Interviewer: The target is Replication factor A protein 3 from Gigasporaceae, possibly just one domain of it. Its sequence: MSSENPRSPRINSALRAKYRGETVRLIGKVLEASSKTAKLEASDKGQVQVVLKPGLDEPLNPESYIEVIGRVNDDLSIKEYNHLAIRDPFDLEAYDLAVQLWQRYPNIF
The binder is an 81-residue minibinder. The starting design: SQIEKDMPLFALAIYPLIMIGETPEHIKKVLDKILPYFKKLSRKRKIRFLNSVKYYYKSMPEEYKPVIKEFIEKLEKVINQ

Co-folded model of the target and the binder:
Amino acid sequence: MSSENPRSPRINSALRAKYRGETVRLIGKVLEASSKTAKLEASDKGQVQVVLKPGLDEPLNPESYIEVIGRVNDDLSIKEYNHLAIRDPFDLEAYDLAVQLWQRYPNIF
Amino acid sequence: SQIEKDMPLFALAIYPLIMIGETPEHIKKVLDKILPYFKKLSRKRKIRFLNSVKYYYKSMPEEYKPVIKEFIEKLEKVINQ
Repeated sequence: MSSENPRSPRINSALRAKYRGETVRLIGKVLEASSKTAKLEASDKGQVQVVLKPGLDEPLNPESYIEVIGRVNDDLSIKEYNHLAIRDPFDLEAYDLAVQLWQRYPNIF
Repeated sequence: SQIEKDMPLFALAIYPLIMIGETPEHIKKVLDKILPYFKKLSRKRKIRFLNSVKYYYKSMPEEYKPVIKEFIEKLEKVINQ
């Protein structure tokens, strides 16, 4: 878990390779989920496997949007530390443009 | 500079930060870091950026509006000098 500012970087599926072994934030649409894993469609349309934190209070709903905070494994899956529900109207394509801009200017955003 | 060329997109980048729960205090820090680069823009680019910020201001949650309104006022002051 990140312990200091700046916060963990917000990434899309393609950026996972840059951040192996690091804690990241990734938003995606839940495509399918079990008690132990989920598959998300990230903002660049790539699919991301997530190893879910044990003790999930409610199962993840397909077609919902979440932000996962977690560590990128060597196989590019993400080990979840936590997740947050995204409830407002959310344009994933516009978010991907923002992700790319935030990557270019990490000292501003 | 590249950041000056990218400035028209910065209003787009701020709104998602708000929607995913960044604090008003963090948003203010971001805006403070943008302002010096805004001052270097051509008048036409300054006006485009201001209009983008005003567009997103209309739909922002109430707790963020004071920070964004203060920023808009700073941008207008720069343009009117």
Where does the binder sit?

Designer: Mostly along a target helix running from Ala94 to Arg104. Around it lie Arg7, Arg10, Ile27 and Phe90, plus the tail from Tyr105 to Phe109. So the surface is greasy and aromatic, with arginines at its edges. The binder's first helix supplies most contacts, a loop carries Glu22, and the second helix covers Ile108 and Phe109. All of this is computed, not measured: a model predicts each structure, and its interface scores are compared to judge each change.

Interviewer: The first mutant is Leu12Val+Glu22Asp+His26Met. What do those residues do beforehand?

Designer: Leu12 rests on the target's Leu97, Glu22 forms salt bridges with Arg7 and Arg10, and His26 only grazes Phe109. Together the substitutions are predicted to be harmless, and the starting design remains the incumbent. Val12 has just a faint contact with Ala94, while Met26 reaches Arg7. Asp22 keeps both salt bridges, probably because it keeps the negative charge.

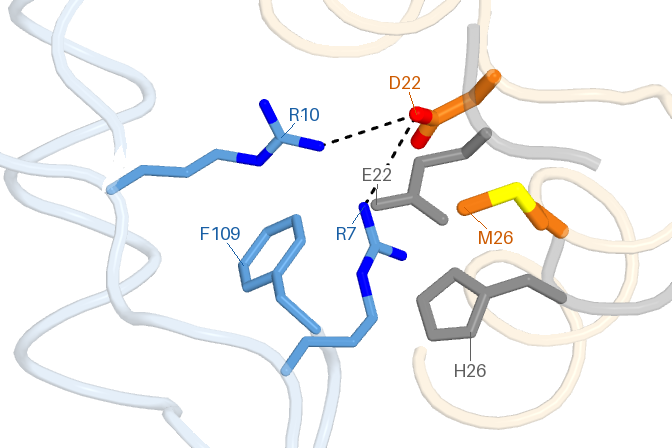
Glu22Asp and His26Met near the target's Arg7, Arg10 and Phe109, with old side chains gray, new ones orange and target residues blue. Only one of the repeated predictions is pictured each time, with dashes for its possible hydrogen bonds; a bond that most other predictions lack is treated as absent in the text.

Interviewer: Next, Ile20Val+Lys33Leu?

Designer: Ile20, on the first helix, nestles among Arg10, Ile27, Phe90 and Tyr95. Lys33, on the second, hydrogen-bonds to the backbone of Asn107 and lies against Ile108. The modelled interface neither improves nor deteriorates, so the incumbent stays. Val20 trades Arg10 for Ile86, and Leu33 keeps Ile108 without the hydrogen bond. Both newcomers are greasy, which likely suits these neighbors.

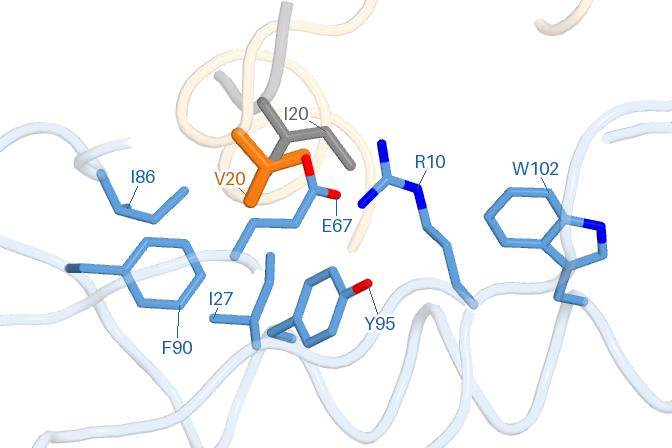
Ile20Val beside the target's Ile27, Ile86, Phe90 and Tyr95.

Interviewer: Then Ala13Lys+Met19Trp+Val30Tyr?

Designer: Ala13 touches Leu101 and Phe109, and its backbone hydrogen-bonds to Trp102. Met19 has no lasting contact, and Val30 meets Phe109. This mutant is a far poorer predicted binder, and the incumbent holds. The model gives no trustworthy placement, so there are no new contacts to read. A charged lysine in a tight, greasy spot may contribute, but the three changes can't be separated.

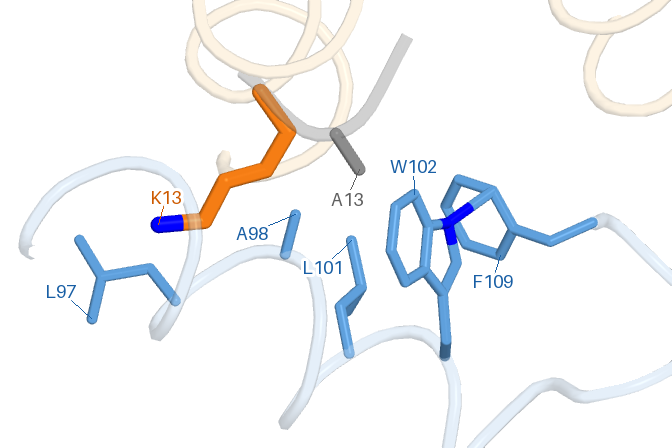
Ala13Lys near the target's Leu101, Trp102 and Phe109.

Interviewer: What about Met19Lys+Lys33Tyr?

Designer: Met19 still has no steady partner, and Lys33 has its Asn107 backbone hydrogen bond and Ile108. In silico the mutant runs level with the incumbent, which is kept. Lys19 hydrogen-bonds to the backbone of Pro89 and touches Phe90. Tyr33 keeps Ile108, but Phe10 loses Phe109. Perhaps these gains and losses offset each other.

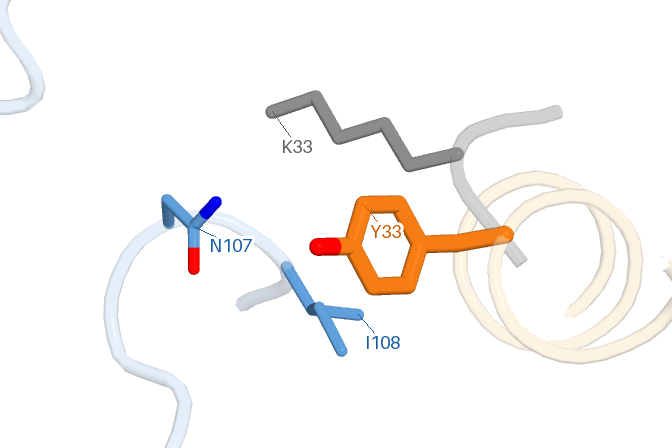
Lys33Tyr beside the target's Asn107 and Ile108.

Interviewer: And Ile3Lys+Ala13Pro+Val30Ala?

Designer: Ile3 lies on Tyr105 and hydrogen-bonds to it through its backbone. Ala13 has Leu101, Phe109 and the Trp102 backbone bond, and Val30 has Phe109. The combination is predicted to destabilize the complex severely, so the incumbent stands. Again there is no dependable pose. Ile3Lys swaps a greasy side chain for a charged one, a plausible cost, though nothing here isolates it.

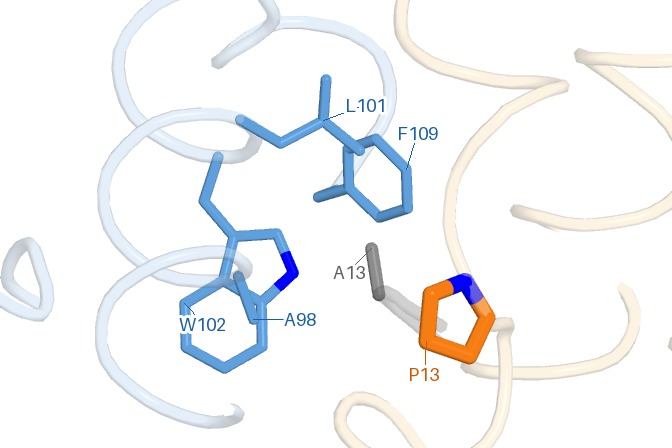
Ala13Pro laid onto the earlier design's pose, near the target's Leu101, Trp102 and Phe109.

Interviewer: Ala13 again, now in Ala13Leu+Ile14Pro+Ile20Thr?

Designer: Ala13's contacts are as before, Ile14 brushes Phe109, and Ile20 fills its pocket of Arg10, Ile27, Phe90 and Tyr95. The predicted effect is neutral, and the incumbent remains. Leu13 keeps Leu101 and Phe109 and adds Ala98, but the backbone bond to Trp102 is gone. Pro14 touches nothing steadily. Thr20 keeps its neighbors and adds a hydrogen bond to Arg10. Leucine's greasy character may be why position 13 tolerates it.

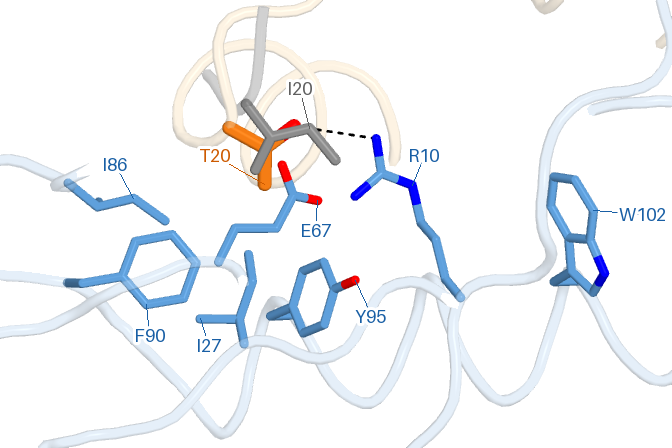
Ile20Thr among the target's Arg10, Ile27, Phe90 and Tyr95.

Interviewer: Now two tyrosines, Leu9Tyr+Phe10Tyr?

Designer: Leu9 makes slight contact with Leu101. Phe10 is central, touching Leu101, Tyr105, Ile108 and Phe109. The modelled interface deteriorates, and the incumbent is retained. Tyr9 gains Leu97 and a firmer hold on Leu101, but Tyr10 loses Phe109 and Pro16 loses Ala98 and Trp102. The hydroxyl on Tyr10 may sit poorly among greasy residues.

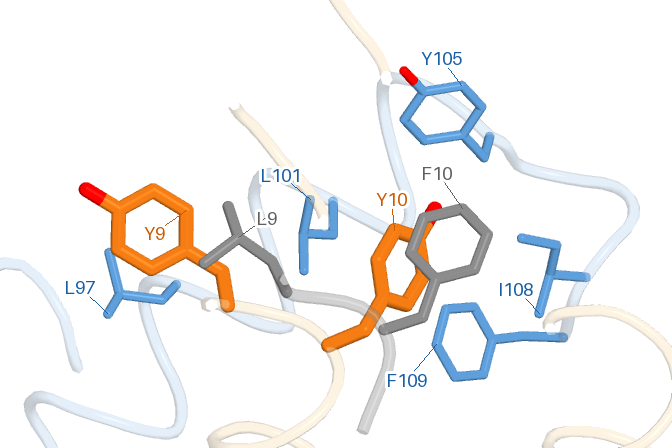
Leu9Tyr and Phe10Tyr near the target's Leu97, Leu101, Ile108 and Phe109.

Interviewer: How about Phe10Gln+Met19Phe?

Designer: Phe10 has the same four partners, and Met19 none that last. This one underperforms the incumbent in silico, so nothing is carried forward. The model offers no reliable pose. Gln10 would put a long polar side chain in a greasy patch, which is a likely burden, though Phe19 could share the blame.

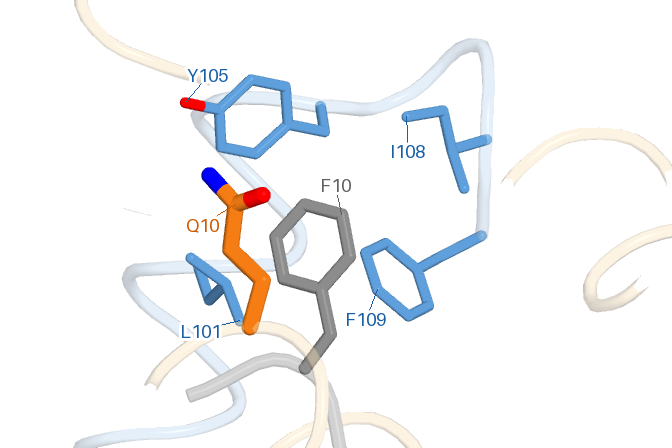
Phe10Gln laid onto the earlier design's pose, near the target's Leu101, Tyr105, Ile108 and Phe109.

Interviewer: Does a smaller residue change the picture, as in Phe10Thr+Lys33Arg?

Designer: Phe10 and Lys33 start with the contacts already described. The mutant is predicted to bind about as well as the incumbent, which stays in place. Thr10 keeps only Phe109, while Arg33 hydrogen-bonds to the backbone of Ile108 and lies against that residue. Threonine is small and partly greasy, which may make it easier to accommodate than glutamine.

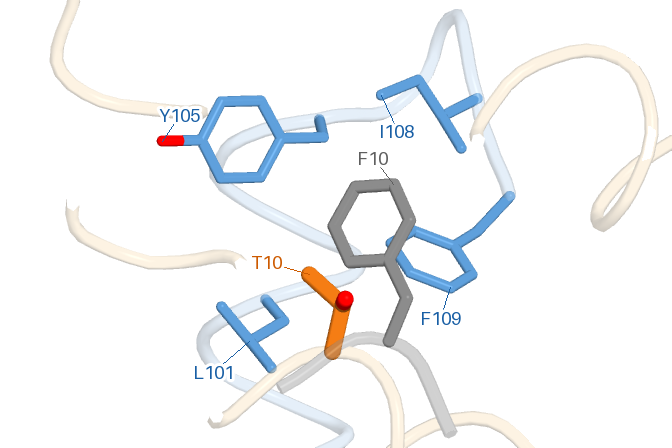
Phe10Thr near the target's Leu101, Tyr105, Ile108 and Phe109.

Interviewer: Then Leu12Phe+Thr23Ser+Val30Ile?

Designer: Leu12 touches Leu97, Thr23 sits in the loop without a steady contact, and Val30 meets Phe109. This mutant outperforms the starting design in silico and becomes the incumbent, carrying all three substitutions. Phe12 covers Ala94 as well as Leu97, Ile30 keeps Phe109, and Ser23 still touches nothing. The larger aromatic surface at position 12 is a reasonable explanation, but the changes came together.

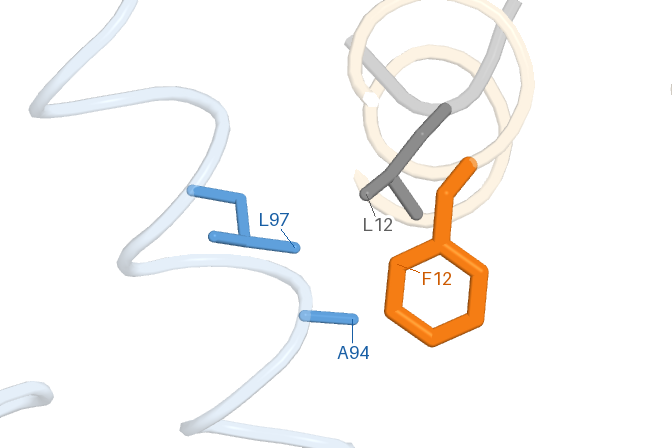
Leu12Phe against the target's Ala94 and Leu97.

Interviewer: On that new background, Asp6Gly+Phe10Gln?

Designer: Asp6 forms a salt bridge with Arg104, hydrogen-bonds to Tyr105 and touches Leu101. Phe10 keeps its four partners. The pair is predicted to be very harmful, and the incumbent is unchanged. No believable pose emerges. Glycine has no side chain to pair with Arg104, so a lost charge interaction probably adds to the trouble at position 10.

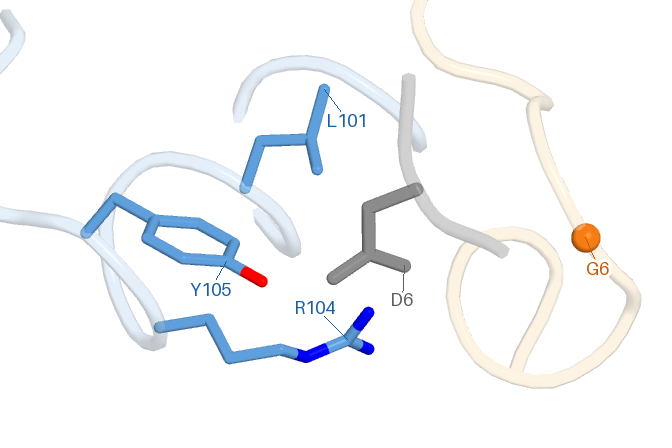
Asp6Gly laid onto the earlier design's pose, near the target's Leu101, Arg104 and Tyr105.

Interviewer: Gln2Tyr+Phe10Tyr?

Designer: Gln2 lies against Arg104, and Phe10 is as before. The result is a poorer predicted binder, and the incumbent keeps its place. Tyr2 now touches Tyr105 and hydrogen-bonds to it through its backbone. Tyr10 holds Leu101, Ile108 and Phe109 but loses Tyr105, and Phe12 loses Ala94. The added hydroxyl at position 10 is again a possible cost.

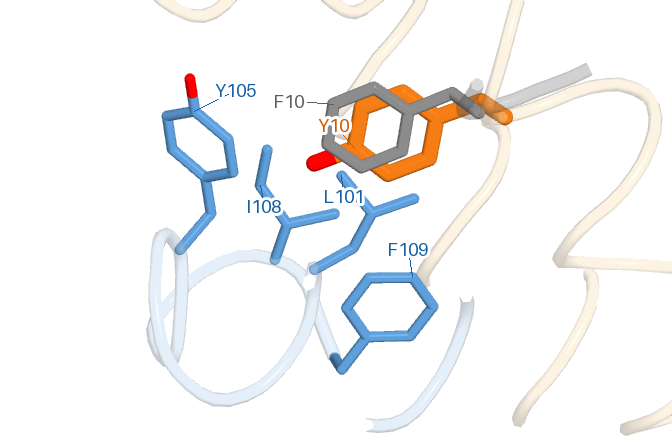
Phe10Tyr near the target's Leu101, Tyr105, Ile108 and Phe109.

Interviewer: What of Phe10Asp+Tyr37His?

Designer: Phe10 has its usual partners, and Tyr37, on the second helix, rests on Ile108. The substitutions are predicted to destabilize the complex, so the incumbent survives. The pose shifts: Asp10 has only faint contact with Leu97 and Leu101, His37 moves to Tyr105, and Asp6 loses its hydrogen bond to Tyr105. A negative charge probably fits badly against those leucines.

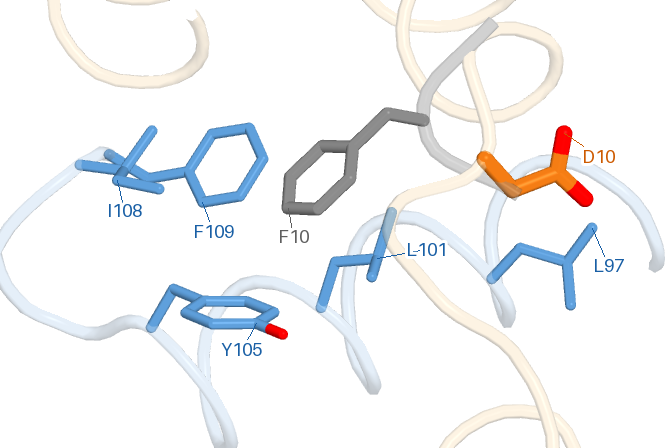
Phe10Asp near the target's Leu97, Leu101, Ile108 and Phe109.

Interviewer: Pro16Gln+Met19Lys?

Designer: Pro16 touches Phe90, Ala94 and Tyr95, and Met19 lightly meets Phe90. Here the modelled interface improves greatly, and both substitutions join the incumbent. Gln16 contacts Ala94, Ala98 and Trp102, while Lys19 has no steady partner. Ala13 recovers Leu101 and its backbone bond to Trp102. Those recovered contacts may explain the gain, but neither substitution can claim it alone.

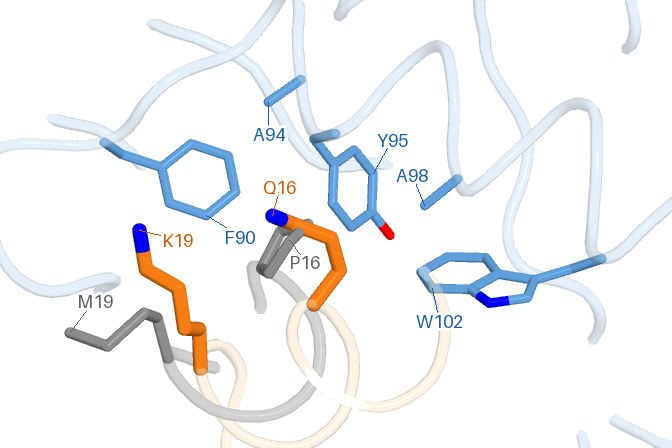
Pro16Gln and Met19Lys near the target's Phe90, Ala94, Ala98 and Trp102.

Interviewer: Leu9Met+His26Ile+Lys33Tyr?

Designer: Leu9 grazes Leu101, His26 now hydrogen-bonds to Arg7, and Lys33 lies on Ile108. The mutant is far less favorable in silico, and the incumbent stays. Met9 has a fuller contact with Leu101, and Tyr33 adds Asn107. Ile26 still touches Arg7, but it cannot hydrogen-bond through its side chain, which may be part of the loss.

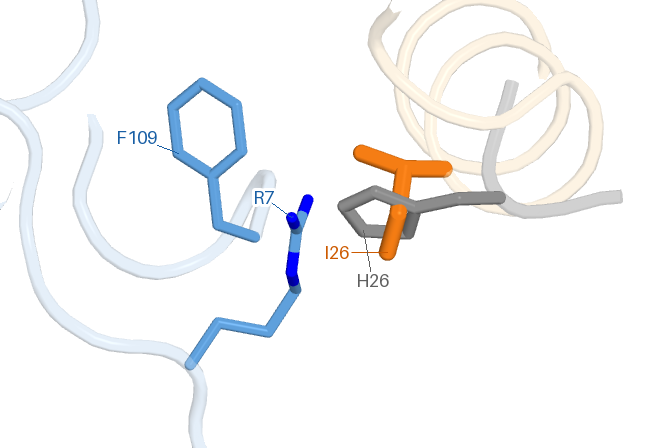
His26Ile near the target's Arg7 and Phe109.

Interviewer: Phe10Pro+Ala13Asn?

Designer: Phe10 has its four partners, and Ala13 has Leu101, Phe109 and the Trp102 backbone bond. A heavy loss is predicted, leaving the incumbent as it was. The model finds no pose worth reading. Asparagine's polar group at the crowded position 13 is one likely problem, and losing Phe10's aromatic ring could be another.

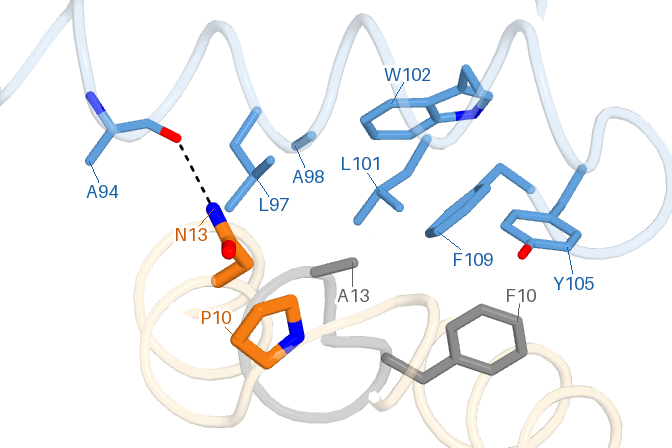
Phe10Pro and Ala13Asn near the target's Leu101, Trp102, Tyr105 and Phe109.

Interviewer: And Gln2Leu+Ala13Gly?

Designer: Gln2 lightly touches Arg104 and Tyr105, while Ala13 has the contacts just named. This is a better predicted binder, and it replaces the incumbent. Leu2 only skims Tyr105. Gly13 keeps the backbone bond to Trp102, Leu9 gains Leu101 and Leu17 gains Phe109. Removing a methyl group may let the helix settle closer, though Leu2's share is unknown.

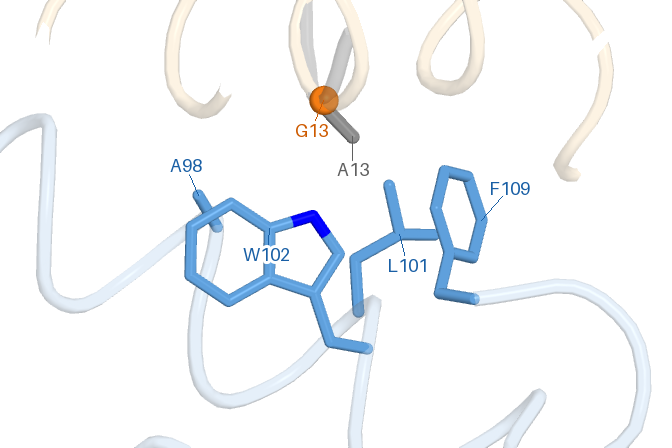
Ala13Gly near the target's Ala98, Leu101, Trp102 and Phe109.

Interviewer: So which design ends up on top?

Designer: That one, the last mutant. It is predicted to be far better than the start, with a confident modelled interface, and it carries Gln2Leu+Leu12Phe+Ala13Gly+Pro16Gln+Met19Lys+Thr23Ser+Val30Ile. The final sequence: SLIEKDMPLFAFGIYQLIKIGESPEHIKKILDKILPYFKKLSRKRKIRFLNSVKYYYKSMPEEYKPVIKEFIEKLEKVINQ

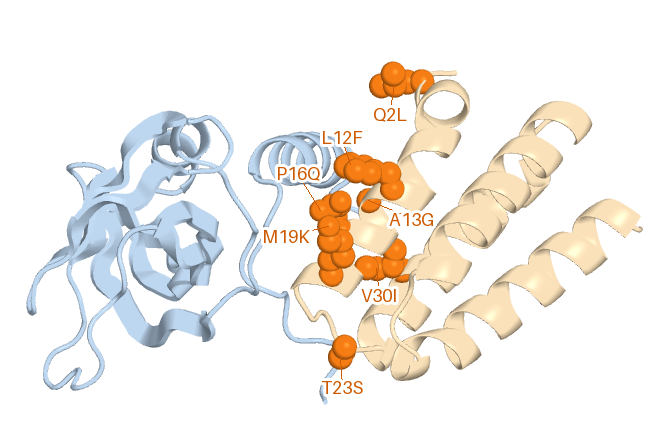
The whole final complex, with the target pale blue, the binder pale orange and the side chains that differ from the start as orange spheres.

Interviewer: What does this target want from a binder?

Designer: The predictions favor a greasy first helix with charges at its edges. Position 10 is best left as phenylalanine: tyrosine, glutamine, aspartate and proline all appear in poorer mutants, and only threonine held level, always with a partner change. Position 13 favors something small. Glycine is in the best design and leucine was tolerated, while lysine, asparagine and proline all sit in badly failing combinations. Phenylalanine at 12 and glutamine at 16 belong to improved designs, though neither was tested alone. Position 20 accepts isoleucine, valine or threonine.

At the edges, an acid at 22 answers Arg7 and Arg10, and Asp6 answers Arg104. On the second helix, isoleucine at 30 covers Phe109, and position 33 looks flexible, since leucine, tyrosine and arginine each held level in at least one mutant. Above all, avoid placing charge or bulky polar groups against Leu101, Ile108 and Phe109.